The target was an orphan protein from Gammaproteobacteria, or possibly one domain of it. Its binding site combined an exposed strand and the loop after it, a nonpolar patch on a helix, and the C-terminal tail.

Target sequence: MSVISIYQEPKDLFLKLAREGRRAWTSDSKVDTADHLFNYCITAHSLRDWCIKHLSIPEKEFHEVCNTYERLKWCRDIANSSKHFGLMADKKSTVSKVSDIKDELVTITPDGQSSSTTHSRDSFIIEKSNGESELLMMFLFYSFSNWEEIFDKYQIPRYPDSLKTEMFIEFT

The starting design was a 67-residue minibinder: MAKLLDSAERKDYLVEVYEANGLQYPVVIPKDENGEIDESKTQKIFEFSVKELKAMTPEELAEFFVS

Predicted structure:
């Protein structure tokens, strides 16, 4: 049982994951974006332990399932870098670095019209050890989807499917 | 003038993909509990990466929000 009352079940941490993802995506400063990206990865990786306890299954079995998802290994490596002030030397990391970029964004207004102009914002790109990379938006979307698939596989209660979309879009 | 490229639908959303100024973009339209367009809700301003928009087909972008 968690000491913080709003965190009682894996679905509560799943909601936190969506909140951290949204904060990472909607922040307008590099520092805030980085803070929320770290918090997202820590939360995403912590979900493993919460699910293991909830399901009462062997740790090794559940971690093997999670490790079939490349992006959940990225979450692990990013979370471990914060815990250990860097990547552990005796463990091969799948993430080589999280690099600063200037991302070009288009704005869609409340009336559903596109902006004809774009703007630049500080963001991040996740670079894999094999040289491949992924922009922040796709990382958040697909890693969240990976957890949706795991919750469904094990029939763990979660909120409606719209939660992933609402991480990126707010409605009045 | 925006041109409709594709759409995707599920119980709680209609997603339409438009093209204007050489760039595709999604419009997410909420539905009410009866499955009808909920005209009382509008999306707030949201931002989308131009690189990601260019990397998707219209079909992929429409399905992005309903999957």
């Amino acid at each position: 049982m968690s000491v913080i009352s709003i965190y009682q079940e894996p679905k509560d941490l799943f909601l936190k994951l969506a909140r951290e993802g949204r904060r990472a995506w909607t922040s307008d400063s590099k520092v805030d974006t980085a803070d929320h990206l770290f918090n997202y990865c820590i939360t995403a990786h912590s979900l493993r332990d919460w699910c293991i306890k909830h399901l009462s299954i062997p740790e090794k079995e559940f971690h093997e399932v999670c490790n079939t998802y490349e992006r959940l290994k990225w979450c692990r490596d990013i979370a471990n870098s914060s815990k250990h002030f860097g990547l552990m030397a005796d463990k091969k990391s799948t993430v080589s670095k999280v690099s600063d970029i200037k991302d070009e964004l288009v704005t869609i207004t409340p009336d559903g019209q596109s902006s004809s102009t774009t703007h630049s914002r500080d963001s991040f790109i996740i670079e894999k050890s094999n040289g491949e990379s992924e922009l922040l938006m796709m990382f958040l979307f697909y890693s969240f989807s990976n957890w949706e698939e795991i919750f469904d596989k094990y029939q763990i209660p979660r909120y409606p499917d719209s939660l992933k979309t609402e991480m990126f879009i707010e409605f009045t | 003038m925006a041109k409709l490229l594709d759409s995707a639908e599920r119980k709680d959303y209609l997603v339409e993909v438009y093209e204007a100024n050489g760039l595709q973009y999604p419009v997410v339209i909420p539905k009410d509990e009866n499955g009808e367009i909920d005209e009382s809700k509008t999306q707030k301003i949201f931002e989308f990466s131009v690189k990601e928009l260019k990397a998707m087909t219209p079909e992929e972008l429409a399905e992005f929000f309903v999957s």

Binder residues 46 to 50 ran alongside target E104, V106 and I108, joined to them by backbone hydrogen bonds. Other binder residues met the target's helix at M137 and M138 and its tail around I169 and F171. At each step, a script made one or more swaps in the running best. All structures and binding outcomes were computational predictions, and none was measured.

Step 1 was S49F, at a binder strand serine that hydrogen-bonded to target D103. The variant was predicted to bind far worse, and the starting design stayed the running best. It could not be placed reliably on the target, so its contacts were unknown. A phenyl ring cannot replace serine's hydrogen bond, and it may also have been too bulky so close to the paired strands.

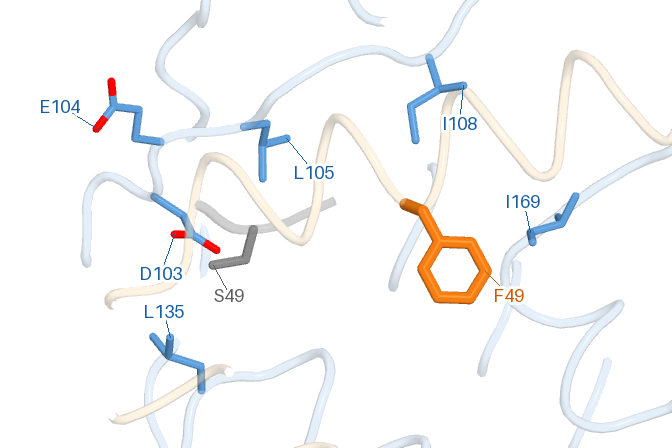
S49F laid onto the earlier design's pose near target D103, E104 and L135, with the old side chain gray, the new one orange and target residues blue. Only one of the repeated predictions is pictured each time, with dashes for its possible hydrogen bonds; the text goes by what most predictions agree on, which may be fewer bonds.

Step 2, V50L, lengthened a side chain in the binder's first helix that rested against target E104, L105 and V106. Predicted affinity was essentially unchanged, and valine stayed. Leucine kept the backbone bond to target E104 but lost L105, while binder L53 reached target V106. One aliphatic residue apparently served about as well as the other.

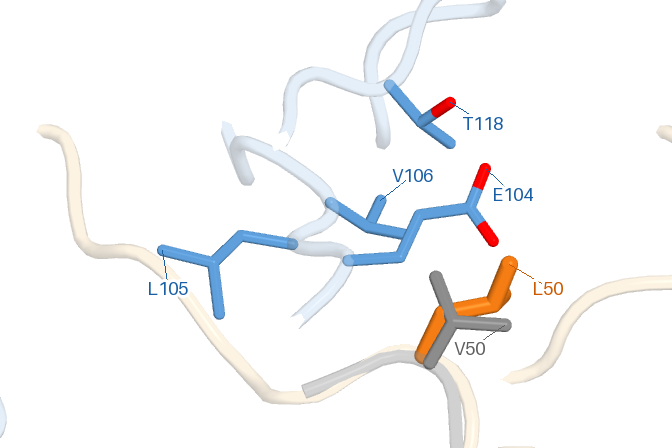
V50L beside target E104, L105, V106 and T118.

In step 3, E52D shortened an acidic residue of the same helix, which lay against target L135 and M138. Predicted affinity increased, making this the running best. Aspartate kept those neighbors and added target M137, which binder F64 stopped touching. Since the charge was the same, the gain probably came from a shorter side chain fitting more closely against the target helix.

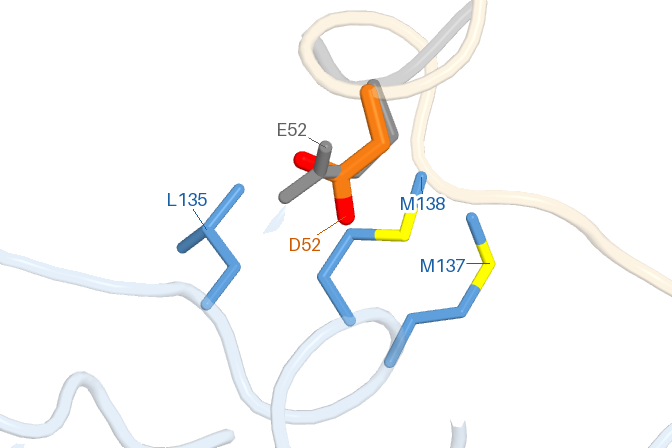
E52D with target L135, M137 and M138.

Step 4 combined Y13H, F46K and V50P. Binder Y13 had touched target S162 and F171 and hydrogen-bonded to E166, F46 had rested on target I108 and I169, and both F46 and V50 had bonded to the target strand's backbone. Predicted affinity decreased sharply, and the swaps were dropped. No dependable bound structure emerged. Proline lacks a backbone NH and restricts the chain, while lysine brings charge to a nonpolar spot, but no single swap could be blamed.

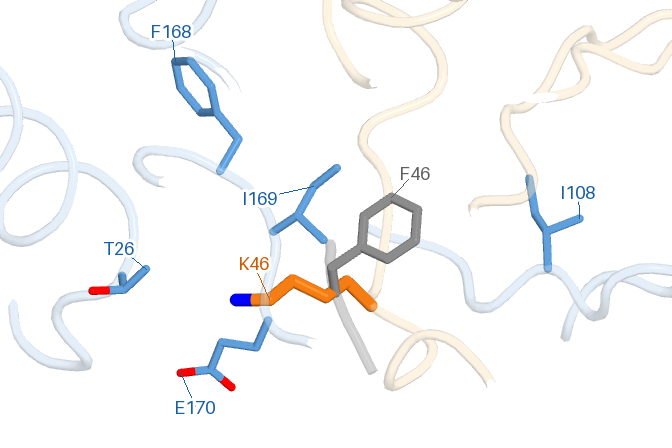
F46K near target I108, F168, I169 and E170.

Step 5 brought D6F, D12N and Y18R. Binder D6 and Y18 had no consistent target partners, and D12 sat near the similarly charged target D161. This design was predicted to bind worse and was set aside. F6 made no steady contact, N12 grazed target D161, and R18 hydrogen-bonded to the backbone of target P110. Binder Y25 traded target Q113 and S114 for P110. That rearrangement may have outweighed any relief of charge repulsion, though the swaps' effects could not be separated.

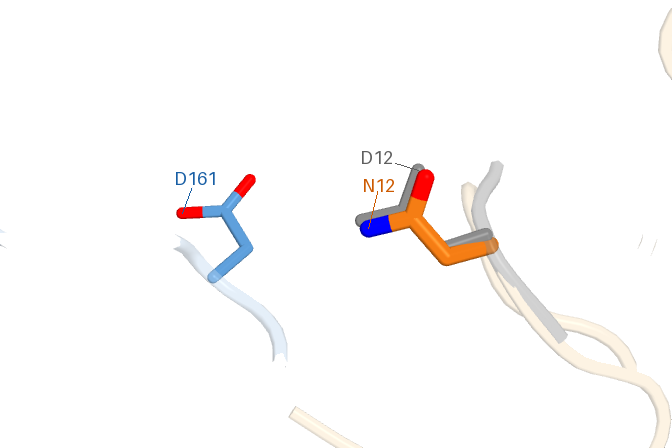
D12N next to target D161.

Step 6, Q43W, changed a binder loop glutamine that leaned on target I169 and F171. The variant was predicted to bind better and became the running best, carrying E52D with it. Tryptophan kept those contacts, reached target I108, T109 and P110, and hydrogen-bonded to the I108 backbone. Its broad indole ring, which also carries an NH donor, probably helped by bridging the target's strand and tail.

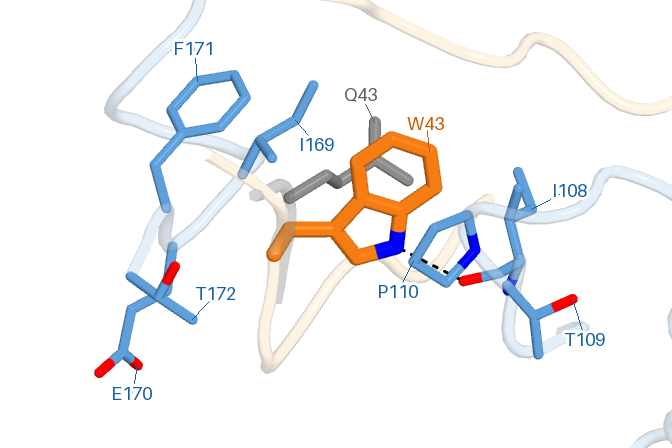
Q43W among target I108, T109, P110, I169 and F171.

Step 7 was F46T, replacing the binder strand ring that covered target I108 and I169. A large decrease in predicted affinity followed, so F46 stayed. Threonine kept the backbone bond to target I108 and bonded to the backbone of target F168, but no longer packed against I108. Binder W43 and I45 also lost hydrogen bonds to target I108 and E170, respectively. In this design, the ring may have supported the arrangement of the neighboring loop.

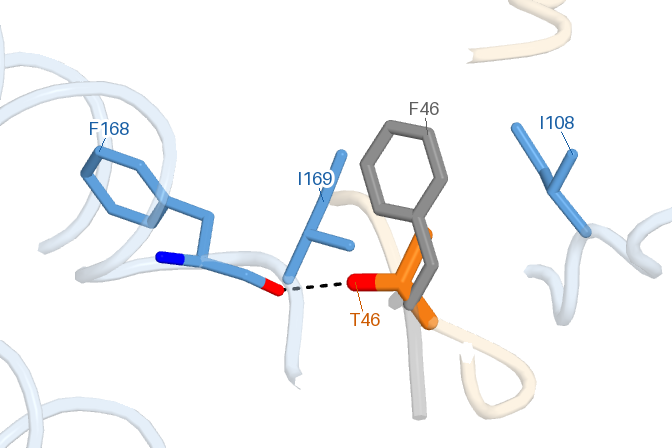
F46T with target I108, F168 and I169.

In step 8, V50D put an acid in place of the valine lying against target E104, L105, V106 and T118. It was predicted to bind far worse and was discarded. The backbone bond survived, but contact with target L105 went, as did the same W43 and I45 hydrogen bonds. A carboxylate is costly to remove from water, and it probably sat poorly between nonpolar V106 and acidic E104 on the target.

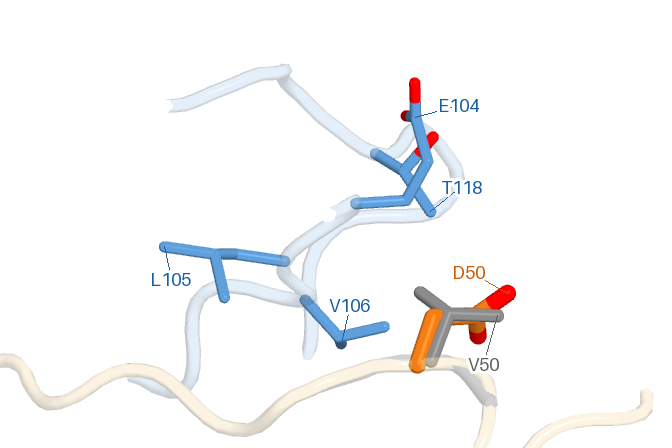
V50D beside target E104, L105, V106 and T118.

Step 9, K51Q, removed the charge from a binder helix residue touching target L135. Predicted affinity held roughly level, and lysine was retained. Glutamine touched the same leucine, suggesting that this contact relied on the side chain's carbon stem more than on its charged tip.

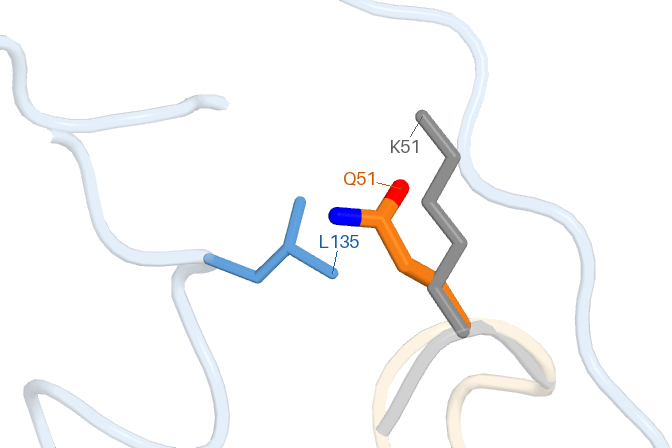
K51Q next to target L135.

Step 10 joined D12N, W43Q and F46T. Binder D12 had brushed target D161 and S162, W43 had spanned the target's strand and tail, and F46 had lain on target I108 and I169. Predicted affinity increased, and the running best now carried D12N, F46T and E52D, with the original glutamine back at 43. N12 only skimmed target D161, Q43 touched target I169 and F171, and T46 kept just its backbone bond to target I108. Elsewhere, binder N21 gained hydrogen bonds to target S114 and S115, and Y25 to target G112.

Thus F46T, strongly unfavorable when made alone beside W43, belonged to a favorable combination here. Smaller residues at both 43 and 46 may have let the binder settle against the target's loop, although a contribution from D12N could not be excluded.

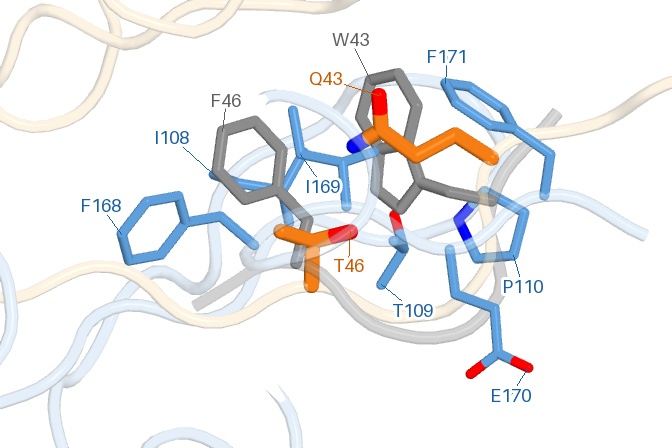
W43Q and F46T near target I108, P110, I169 and F171.

Step 11 was T46K, at the threonine whose backbone paired with target I108. The variant was predicted to bind much worse, and threonine stayed. Lysine preserved the pairing and touched target I169, but binder N21 lost its hold on target S114, S115 and S116. A long, charged side chain probably fitted badly among the target's isoleucines and shifted the binder.

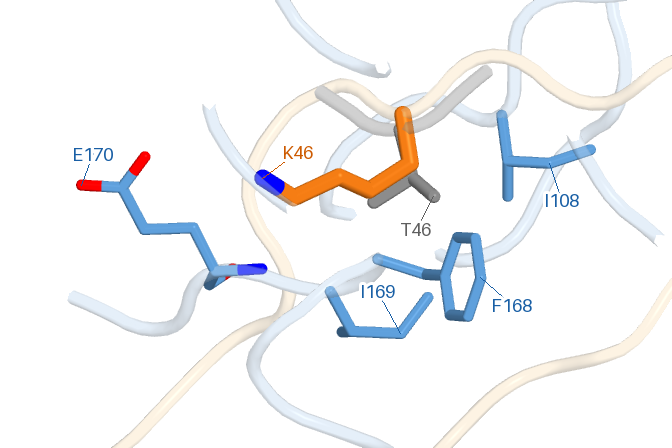
T46K with target I108, F168, I169 and E170.

Step 12, S40Q, altered a binder loop residue in glancing contact with target T172. There was no real change in predicted affinity, and the swap was not kept. Glutamine was just as peripheral, which likely explained its small effect.

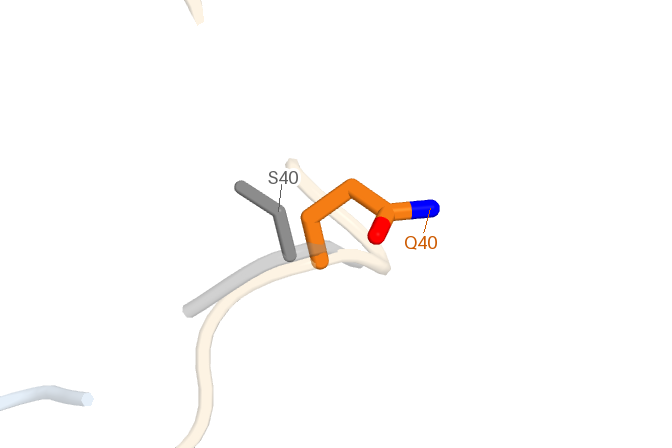
S40Q, with no target residue near enough to be drawn.

In step 13, T46V exchanged a hydroxyl for a methyl group on the residue paired with target I108. The design was predicted to bind about as well, leaving the running best in place. Valine kept the backbone bond and touched target I169, while binder Q43 lost that contact. Both residues are small, beta-branched and suited to strands, so shape seemed to matter more than the hydroxyl.

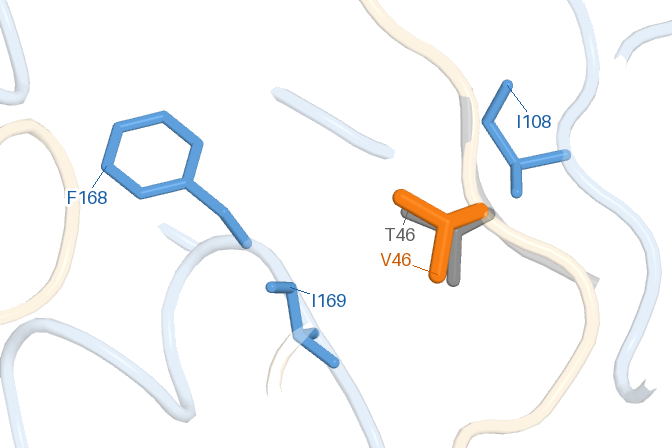
T46V beside target I108, F168 and I169.

Step 14, T42L, changed a binder loop threonine that touched target P110 and bonded through its backbone to target T172. Predicted affinity stayed about the same, and T42 remained. Leucine lost the P110 contact but kept the bonds to T172, suggesting that this position worked mainly through its backbone.

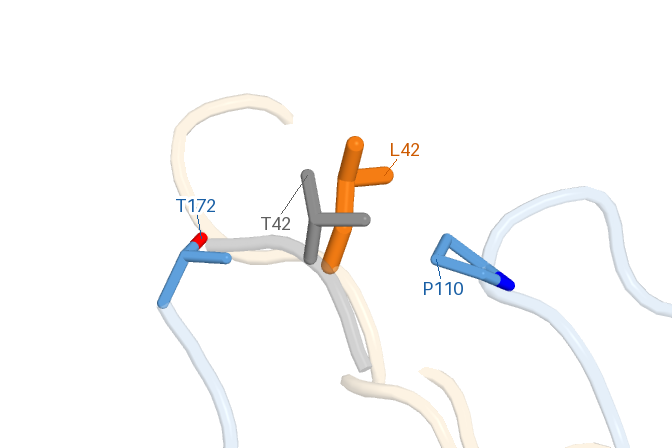
T42L with target P110 and T172.

Step 15 made F65I near the binder's C-terminus, where the ring met target M137, F168 and I169. The variant was predicted to bind similarly and was not adopted. Isoleucine lost target M137 but retained F168, I169 and a backbone bond to target T165. A smaller hydrophobic side chain apparently covered enough of the tail.

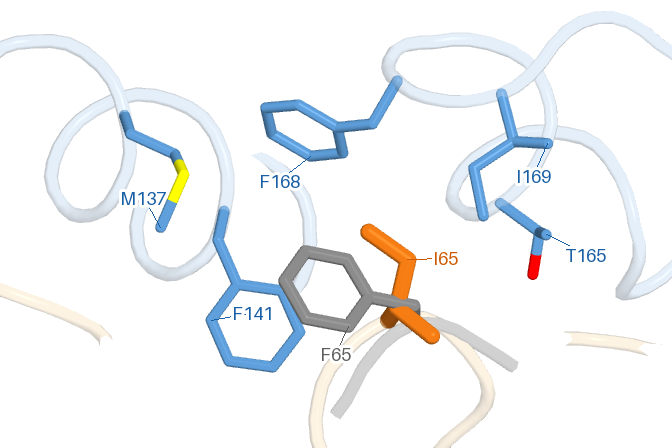
F65I among target M137, F141, T165, F168 and I169.

Step 16 was P30L, at a binder strand proline resting on target F171. Predicted affinity scarcely moved, so proline stayed. Leucine touched the same ring, which seemed to accept either nonpolar partner. Binder N21 lost its hydrogen bonds to the target's loop, as in steps 14 and 15, so those bonds alone were unlikely to explain steps 10 and 11.

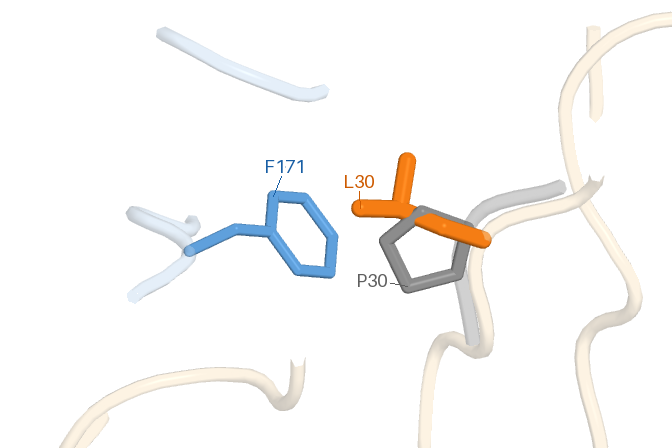
P30L next to target F171.

Step 17 combined N21Y, T42L and Q43F. Binder N21 had bonded to target S114 and S115 and touched S116, T42 had met target P110 and T172, and Q43 had leaned on target I169 and F171. Predicted affinity decreased, and the swaps were dropped. Y21 lay against target S115 and S116 without hydrogen bonds, L42 kept its backbone bonds, and F43 added target I108. Because T42L alone had been neutral, the cost probably came from one or both aromatic residues, or from the combination.

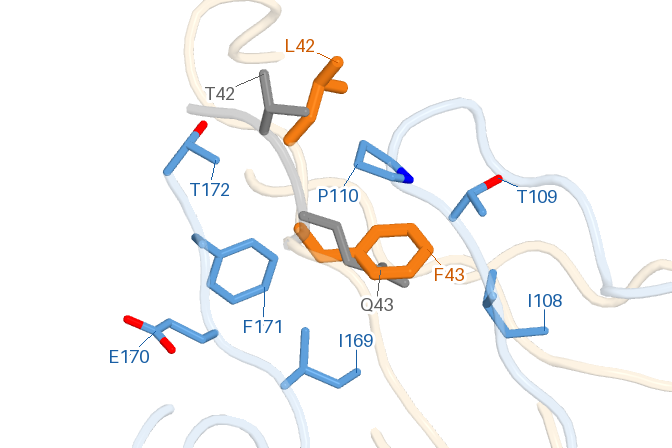
Q43F and T42L near target I108, P110, I169, F171 and T172.

The best design overall came from step 10. It differed from the start by D12N, F46T and E52D, had a confidently modelled interface, and was predicted to bind far better.

Final sequence: MAKLLDSAERKNYLVEVYEANGLQYPVVIPKDENGEIDESKTQKITEFSVKDLKAMTPEELAEFFVS

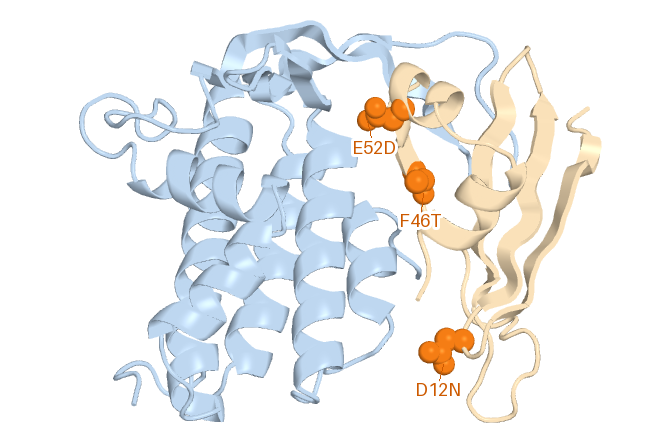
The whole final complex, with the target pale blue, the binder pale orange and side chains that differ from the start as orange spheres.

Taken together, the predictions favored a binder whose backbone paired with the target's strand through positions 46, 48 and 50, and with its tail through 42 and 44. Along this stretch they favored serine over phenylalanine at 49, valine or leucine at 50, and the shorter acid, aspartate, at 52. Positions 43 and 46 were best considered together: tryptophan at 43 worked with phenylalanine at 46, while threonine or valine at 46 worked alongside Q43 and N12. Nonpolar binder residues, including V28, F48, F64 and F65, covered the target's helix and tail, and binder K44 and E47 formed salt bridges with target E170 and R121, though most of these were never varied. Binder positions 30, 40, 42, 51 and 65 tolerated the single swaps tried. The predictions most clearly disfavored a bulky ring at 49, a positive charge at 46 and a negative charge at 50.